The starting design is a 113-residue nanobody aimed at a carboxypeptidase regulatory-like domain-containing protein from a Flavobacteriales bacterium.

Target sequence: MIGQPLKQNTMMKMRTGSVLTLLAAALLWGCTKEAGDGGKAEITGTVLRQDVNAGGSPLGAPYPFQEARVYIVYGDHATYDDDIRTGPDGKYSFRWLRKGDYTLYTYSECNCPGKTEALSAKVTVGDNKDVVTVPVFTALNY

Starting nanobody: DVQLQASGGGSVQAGGSLRLSCVASQNIFSFWLTGWYRQVPGSQRERVALITRNVIMYAGSVEGRFTISRDNAKNSIYLQMNNLKPEDSAVYYCRAETKDIYWGQGTQVTVSS

Co-folded model of the target and the binder:
């Protein structure tokens, strides 16, 4: 008869079950923020620079914006979580991301208050292994 | 410098509605990163809703219940808050960001059971 060891194992199981419930709740609480670091997904894109005259009309063709700073916000975070500078080809990549929603932004000159505006994109990663390409950002240069 | 003035807070019972308003001293809501944040005492401010020229995002806890909108003619953004819950009680702030960050004064929202 294994009842006495099982009874003590049942008591440990009840306390382990309560601890597992609390740990599972804590793990679920910590995992309620799906967006963030810790996956294998990638968000990639390109920043171009467009020279313009004072009226905003293009001067020549757009070209890669090297060393543009691109910011990423994980989910509903209050401020950006990471940033990166573009390479010589104007490309950037945020790697090791989990599935979830992201906001990307970079700055452009504008004829507007403060002479600077944010170019932004919403990005949804549907799988922890996805590679998502963001529509091109074109930053103006007055 | 930009000044932001938030208003529209108050007390309601659970299930009620409120509409918050934020007026800017300049036309910035079509250009800058803007939105609504809230803070419960002892916690950090959390983003509730973001509106940019082309992006709207909500915190998961408010999606489907809250709606952010913009009226550029009035230099304003709004937060329509429906089906309010006690956990929505907080001081609500509007925020605008370009290279600097600007906060409005808070407006208190209190939701009673």
């Amino acid at each position: 008869m294994i009842g006495q060891p099982l009874k003590q194992n049942t008591m440990m199981k009840m306390r382990t079950g309560s601890v597992l419930t609390l740990l599972a709740a804590a793990l679920l609480w910590g995992c309620t923020k799906e967006a963030g670091d810790g996956g294998k997904a990638e968000i990639t894109g390109t920043v171009l620079r467009q020279d313009v005259n004072a009226g905003g009309s293009p001067l020549g063709a757009p070209y890669p914006f090297q060393e543009a700073r691109v910011y990423i916000v994980y989910g509903d975070h209050a401020t950006y979580d990471d940033d990166i500078r573009t390479g010589p080809d104007g490309k950037y990549s945020f790697r090791w991301l989990r599935k979830g929603d992201y906001t990307l932004y970079t700055y452009s000159e504008c004829n507007c208050p403060g002479k600077t505006e944010a170019l932004s994109a919403k990005v949804t990663v549907g799988d922890n292994k996805d590679v998502v390409t963001v529509p091109v950002f074109t930053a103006l240069n007055y | 410098d930009v000044q932001l003035q938030a208003s529209g807070g108050g007390s309601v019972q659970a299930g009620g509605s409120l509409r918050l308003s934020c007026v800017a001293s300049q036309n910035i809501f079509s250009f800058w990163l803007t939105g609504w944040y809230r803070q419960v005492p002892g916690s950090q401010r959390e983003r509730v809703a973001l509106i940019t020229r082309n992006v709207i995002m909500y915190a998961g806890s408010v999606e489907g219940r809250f709606t952010i909108s913009r009226d550029n003619a009035k230099n304003s953004i709004y937060l329509q808050m429906n089906n309010l819950k006690p956990e929505d009680s907080a001081v609500y702030y509007c925020r605008a960001e370009t290279k600097d960050i600007y906060w409005g004064q808070g407006t208190q929202v209190t939701v009673s059971s």

All structures and binding outcomes here are computed, not measured. Numbering runs sequentially along each chain, without an antibody scheme.

The nanobody lies across several target strands and two loops. CDR1 covers the target's Pro113 and pairs backbone to backbone with its Ala118. CDR2 meets the target's Glu117 and Ser120 to Lys122, CDR3 reaches its Tyr107 and Thr116, and the framework rests against its loop from Gly75 to Ala78. Every replacement is made in the binder, on the running best, which is initially this design.

The first round changes Gln26 to Phe, Ile56 to Tyr and Arg95 to Met. The old residues only graze the target, at Pro113, Lys122 and Ala78/Thr79 respectively. How does the variant compare on predicted binding?

It falls far behind, with no reliable pose. Two new aromatic rings and a lost charge arrive together, so no single replacement can be blamed.

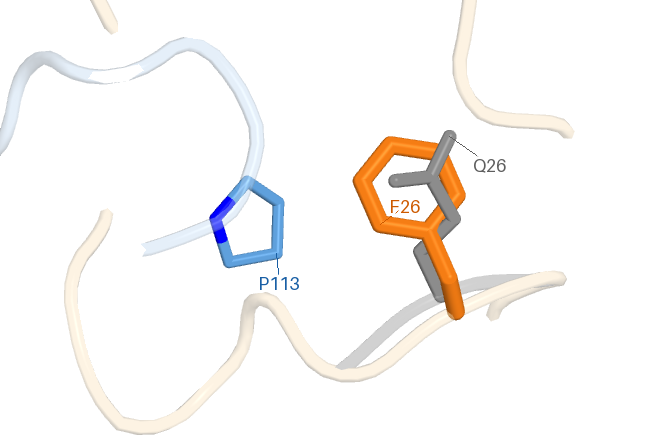
Gln26 to Phe near the target's Pro113, overlaid on the earlier pose, with the old side chain gray, the new one orange and target residues blue. Throughout, dashed lines are the polar contacts of just the one model drawn; only those that persist from model to model count as bonds in the text.

CDR3's Arg95 brushes the target's Ala78 and Thr79. Could Arg95 to Lys cost the binder some grip?

No, the predicted grip tightens, and this becomes the running best. Lys95 hydrogen-bonds to the backbone of the target's Ala78, while the binder's Tyr37 gives up its own bond there. Lysine keeps the positive charge, and its smaller tip may fit this loop better.

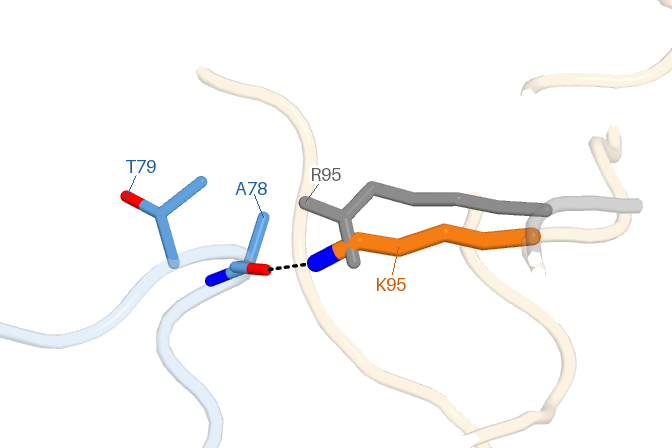
Arg95 to Lys beside the target's Ala78 and Thr79.

Trp32 in CDR1 rests on the target's Pro113 and hydrogen-bonds to the backbone of Pro113 and Thr116. What does Trp32 to Thr do to predicted affinity?

It falls. Thr32 makes no lasting contact, and the binder's Ile28 and Met57 lose packing on the target's Pro113 and Thr103 respectively. Threonine is probably too short to replace a ring that offers both broad surface and a hydrogen-bond donor.

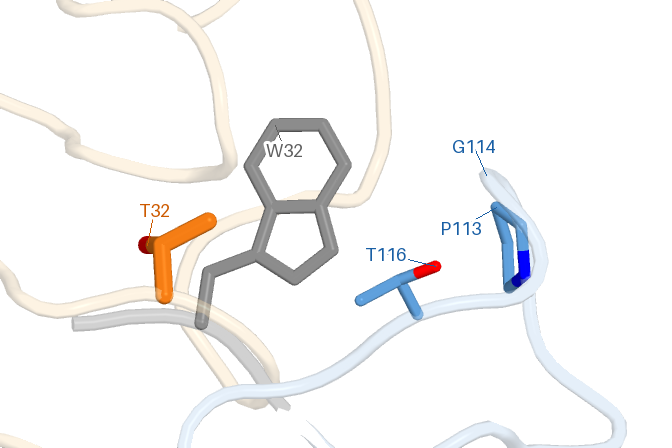
Trp32 to Thr with the target's Pro113, Gly114 and Thr116.

Leu33 sits against the target's Tyr105 and Ala118, while Gln26 and Tyr58 skim its Pro113 and Asp76. After Gln26 to Leu, Leu33 to Phe and Tyr58 to Lys, does the binder attach better?

No, it is predicted to attach far less well, and no pose is convincing. Phenylalanine may crowd the space leucine fills, though the other replacements could also be responsible.

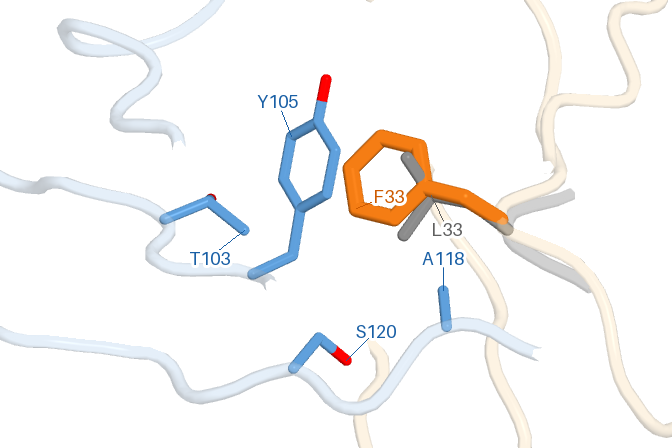
Leu33 to Phe among the target's Thr103, Tyr105, Ala118 and Ser120.

Ala59 in CDR2 lies against the target's Asp76. How does Ala59 to Tyr stack up against the running best?

Predicted binding is far weaker, and the placement becomes uncertain. A large ring probably lacks room where a methyl group meets the loop.

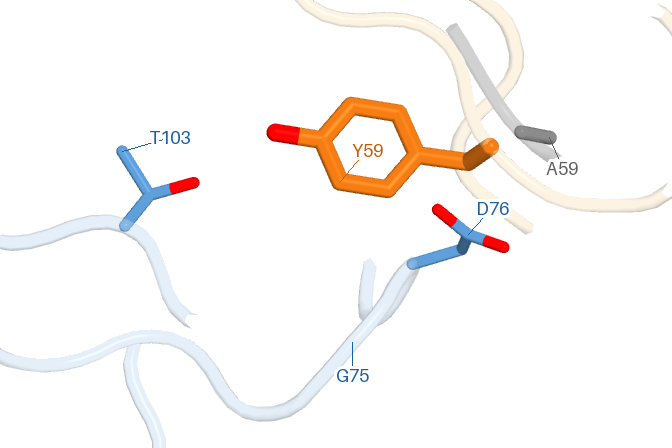
Ala59 to Tyr near the target's Gly75, Asp76 and Thr103, overlaid on the earlier pose.

Phe31 covers the target's Cys112, Pro113 and Glu117 and shares a backbone bond with Ala118. Leu50 grazes the target's Thr103, and Asn54 hydrogen-bonds to its Ser120. Could Phe31 to Gln, Leu50 to Gly and Asn54 to Lys loosen the grip?

Yes, the modelled grip loosens sharply, leaving no trustworthy pose. Losing aromatic packing or the serine bonds might explain it, but the effects cannot be separated.

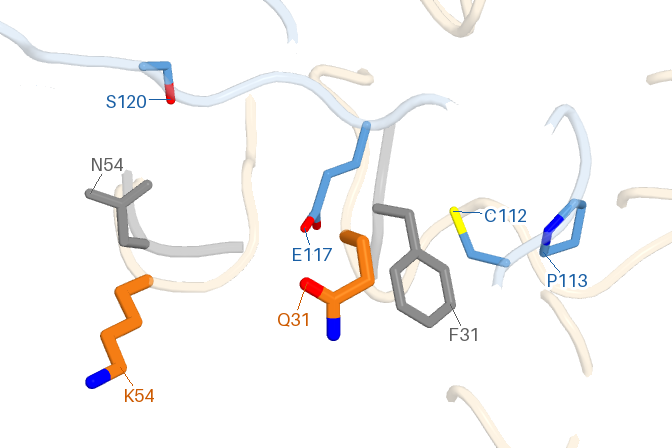
Phe31 to Gln and Asn54 to Lys with the target's Cys112, Pro113, Glu117 and Ser120, overlaid on the earlier pose.

CDR3's Thr98 bonds through its backbone to the target's Tyr107. How does predicted affinity respond to Thr98 to Ile?

It holds steady, and the replacement is not kept. Ile98 retains the bond and packs against the target's Tyr107, Thr116, Glu117 and Ala118. Extra nonpolar contact apparently earns little on this partly polar patch.

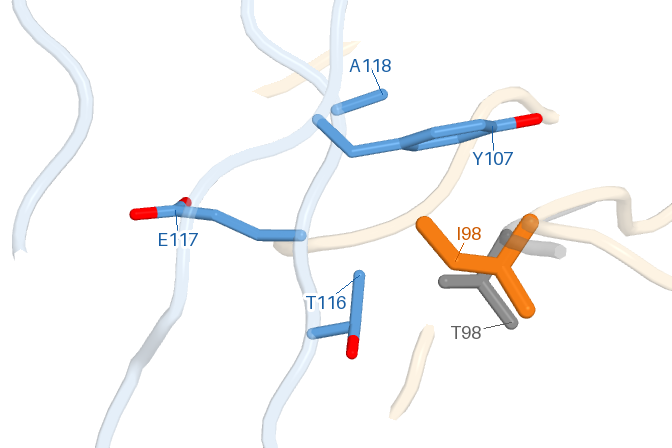
Thr98 to Ile with the target's Tyr107, Thr116, Glu117 and Ala118.

Starting again from Thr98 and its backbone bond to the target's Tyr107, does Thr98 to Asn help the binder attach?

Yes, it is predicted to attach better, and Asn98 joins Lys95 in the running best. It packs on the target's Thr116 and hydrogen-bonds to both its backbone and side chain. The binder's Lys99 takes over the Tyr107 bond, and its Glu97 settles against the target's Tyr105. The binder's Trp32 loses its bond to Thr116 and Val55 its packing on the target's Ala121, but well-matched polar bonds seem to outweigh that.

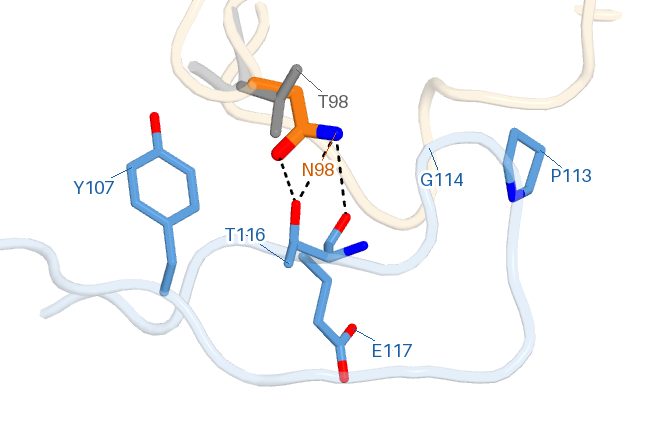
Thr98 to Asn near the target's Tyr107, Pro113 and Thr116, with the old binder overlaid on the new pose.

CDR2's Leu50 makes only light contact with the target's Thr103. Where does Leu50 to Pro stand on predicted binding?

It stands far behind, without a dependable pose. Proline restricts the backbone and removes its hydrogen-bond donor, which may distort the strand leading into CDR2.

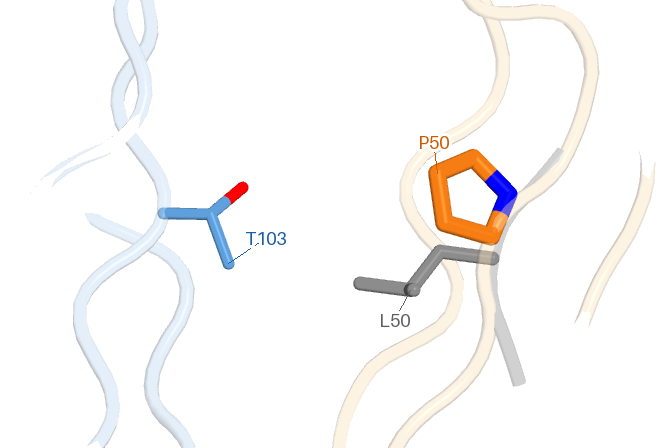
Leu50 to Pro by the target's Thr103, overlaid on the earlier pose.

Ser30 in CDR1 just reaches the target's Glu117. Could Ser30 to Thr cost any grip?

Yes, the predicted grip is much looser, and no clear pose emerges. The contacts do not explain this, though branching next to the backbone might disturb CDR1's shape.

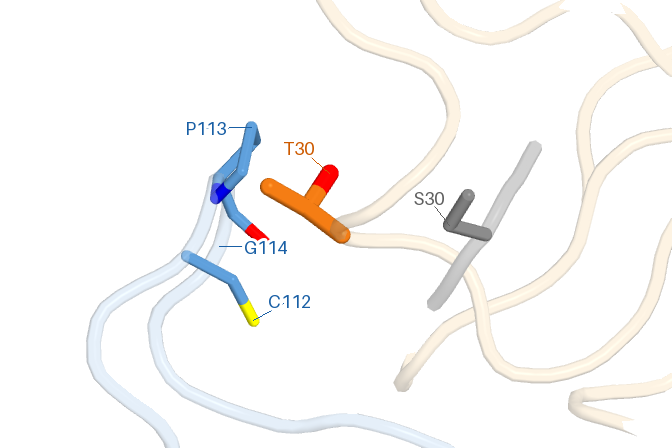
Ser30 to Thr near the target's Cys112, Pro113 and Gly114, overlaid on the earlier pose.

Ser30 grazes the target's Glu117, Val55 skims its Ser120, Ala121 and Lys122, and Asp100 has no regular partner. What happens to predicted affinity with Ser30 to Glu, Val55 to Leu and Asp100 to Glu?

It rises, and all three are carried forward. Leu55 packs against those three strand residues, and the binder's Ile101 gains contact with the target's Thr79. Neither glutamate touches the target consistently. Leucine's longer reach is a plausible cause, but this round does not isolate it.

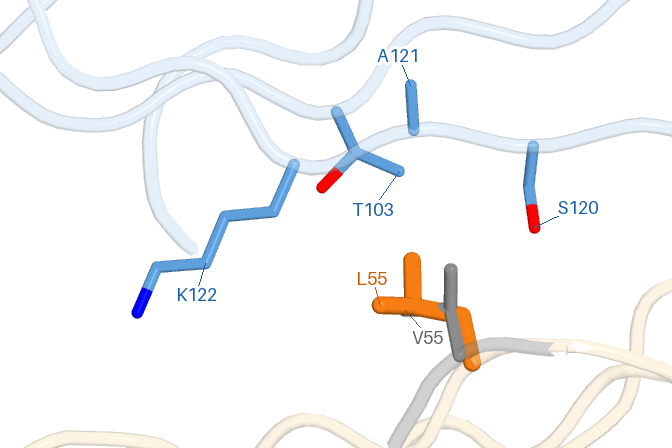
Val55 to Leu with the target's Thr103, Ser120, Ala121 and Lys122.

Ala59 now only brushes the target's Asp76. Does the binder attach better after Ala59 to Ser?

No, the prediction is about as before, so alanine stays. Serine makes the same faint contact. Taken with the tyrosine result, this suggests that small size matters more than polarity here.

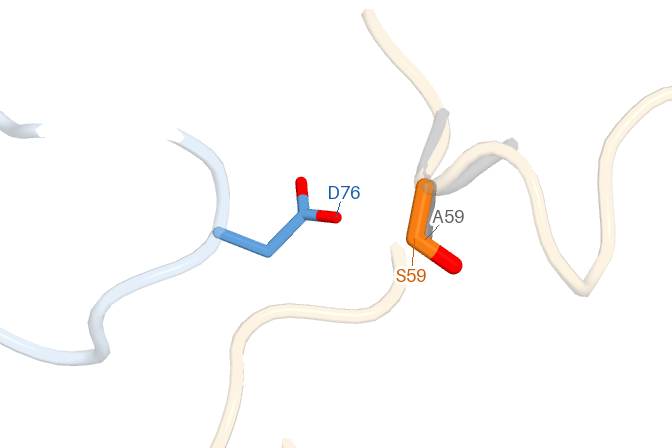
Ala59 to Ser beside the target's Asp76.

CDR3's Glu97 both packs on and hydrogen-bonds to the target's Tyr105. How does Glu97 to Phe compare with the running best?

It trails badly in predicted binding. Phe97 keeps the packing but cannot form the bond, and the binder's Arg45 and Ile101 lose contact with the target's Ala78 and Thr79. The tyrosine seems to need a polar partner, and the ring may also push the neighbouring loop away.

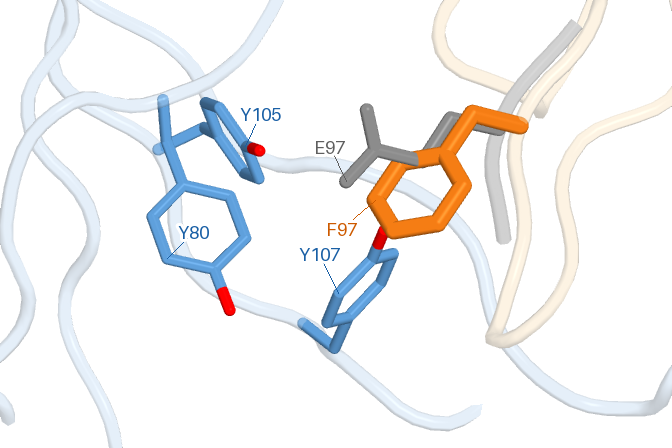
Glu97 to Phe among the target's Tyr80, Tyr105 and Tyr107.

Leu55 lies on the target's Ser120 to Lys122, Glu97 bonds to its Tyr105, and Lys99 packs on its Tyr107 with a backbone bond. Could Leu55 to Arg, Glu97 to Phe and Lys99 to Leu weaken the grip?

Yes, the computed grip weakens greatly, with no settled pose. Phe97 alone is already very costly, so little can be inferred about the other two.

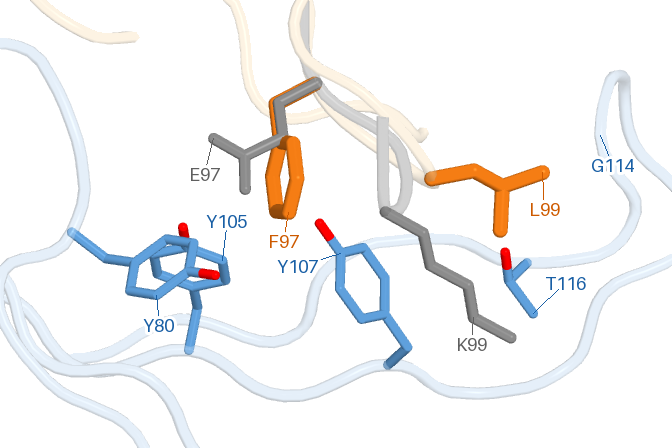
Glu97 to Phe and Lys99 to Leu near the target's Tyr105, Tyr107 and Thr116, overlaid on the earlier pose.

Ile101 in CDR3 rests on the target's Thr79. How does Ile101 to Ala affect predicted affinity?

It holds steady, and isoleucine stays. Ala101 loses the contact, while the binder's Glu97 gains a bond to the target's Tyr107. Either the packing matters little or the new bond compensates.

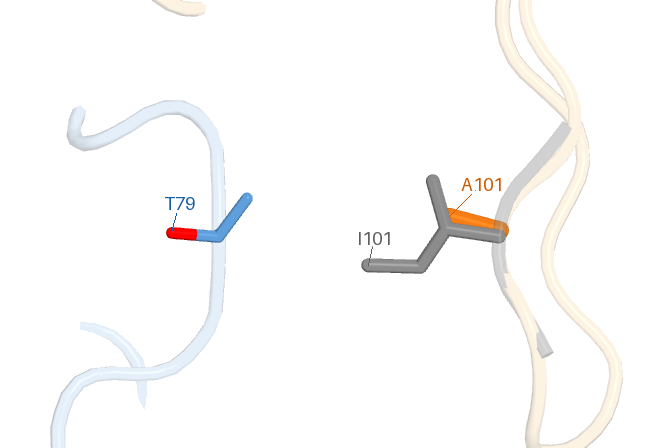
Ile101 to Ala by the target's Thr79.

CDR2's Thr52 hydrogen-bonds to the target's Ser120. Is attachment better with Thr52 to Asp?

No, predicted attachment is far poorer, and the pose is unresolved. Aspartate lacks threonine's hydroxyl donor, and its charge may be costly to bury against this strand.

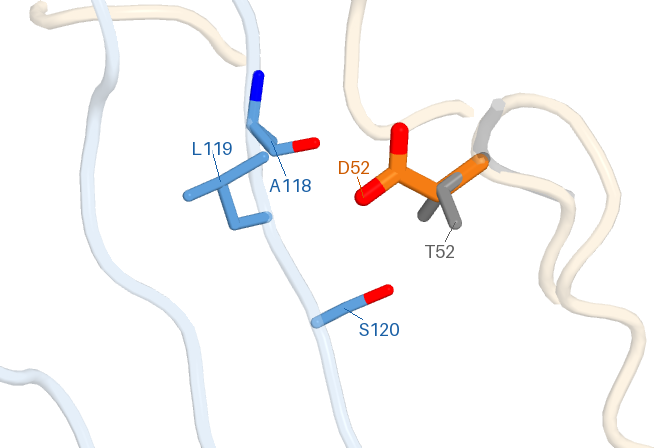
Thr52 to Asp with the target's Ala118, Leu119 and Ser120, overlaid on the earlier pose.

Leu55 covers the target's Ser120 to Lys122, Lys95 bonds to its Ala78 backbone, and Lys99 packs on and bonds to its Tyr107. How do Leu55 to Val, Lys95 to Arg and Lys99 to Gly fare together?

Predicted binding drops far behind. Val55 misses Lys122, Arg95 loses the Ala78 bond, and Gly99 keeps only the backbone bond. The binder's Thr52 gains packing on Ser120, but its Arg47 loses a salt bridge to the target's Asp76, and its Arg45 and Ile101 slip off the same loop. Restoring arginine probably contributes, given the earlier single replacement at 95.

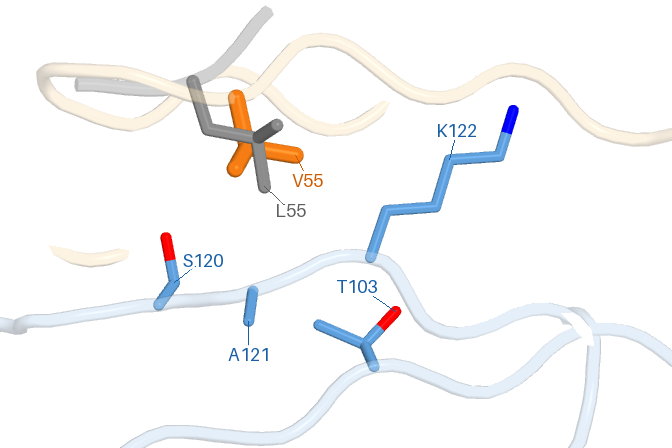
Leu55 to Val with the target's Thr103, Ser120, Ala121 and Lys122.

The best design overall carries Ser30 to Glu, Val55 to Leu, Arg95 to Lys, Thr98 to Asn and Asp100 to Glu. It is predicted to bind far better than the start, with a confidently modelled interface.

Final nanobody: DVQLQASGGGSVQAGGSLRLSCVASQNIFEFWLTGWYRQVPGSQRERVALITRNLIMYAGSVEGRFTISRDNAKNSIYLQMNNLKPEDSAVYYCKAENKEIYWGQGTQVTVSS

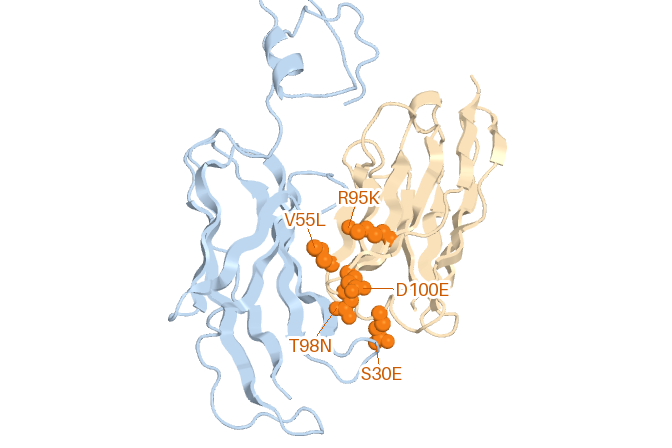
The final complex, with the target pale blue, the binder pale orange and side chains that differ from the start as orange spheres.

So what does this target want from a binder?

The predictions favor tryptophan at binder position 32 over the target's Pro113, and well-placed polar groups elsewhere: Lys95 for the target's Ala78 backbone, Glu97 for its Tyr105, Asn98 for its Thr116 and Thr52 for its Ser120.

Other contacts in the final model lack individual tests. The binder's Phe31, Leu33, Leu55 and Lys99 supply packing, its Asn54 bonds to the target's Ser120, and its Arg47 and Arg53 form salt bridges with the target's Asp76 and Glu117.

In the binder, the predictions argue against bulk at 59, a ring at 97, proline at 50, aspartate at 52 and threonine at 30 or 32. Position 101 tolerates a smaller side chain, and added nonpolar contact at 98 brings no predicted gain.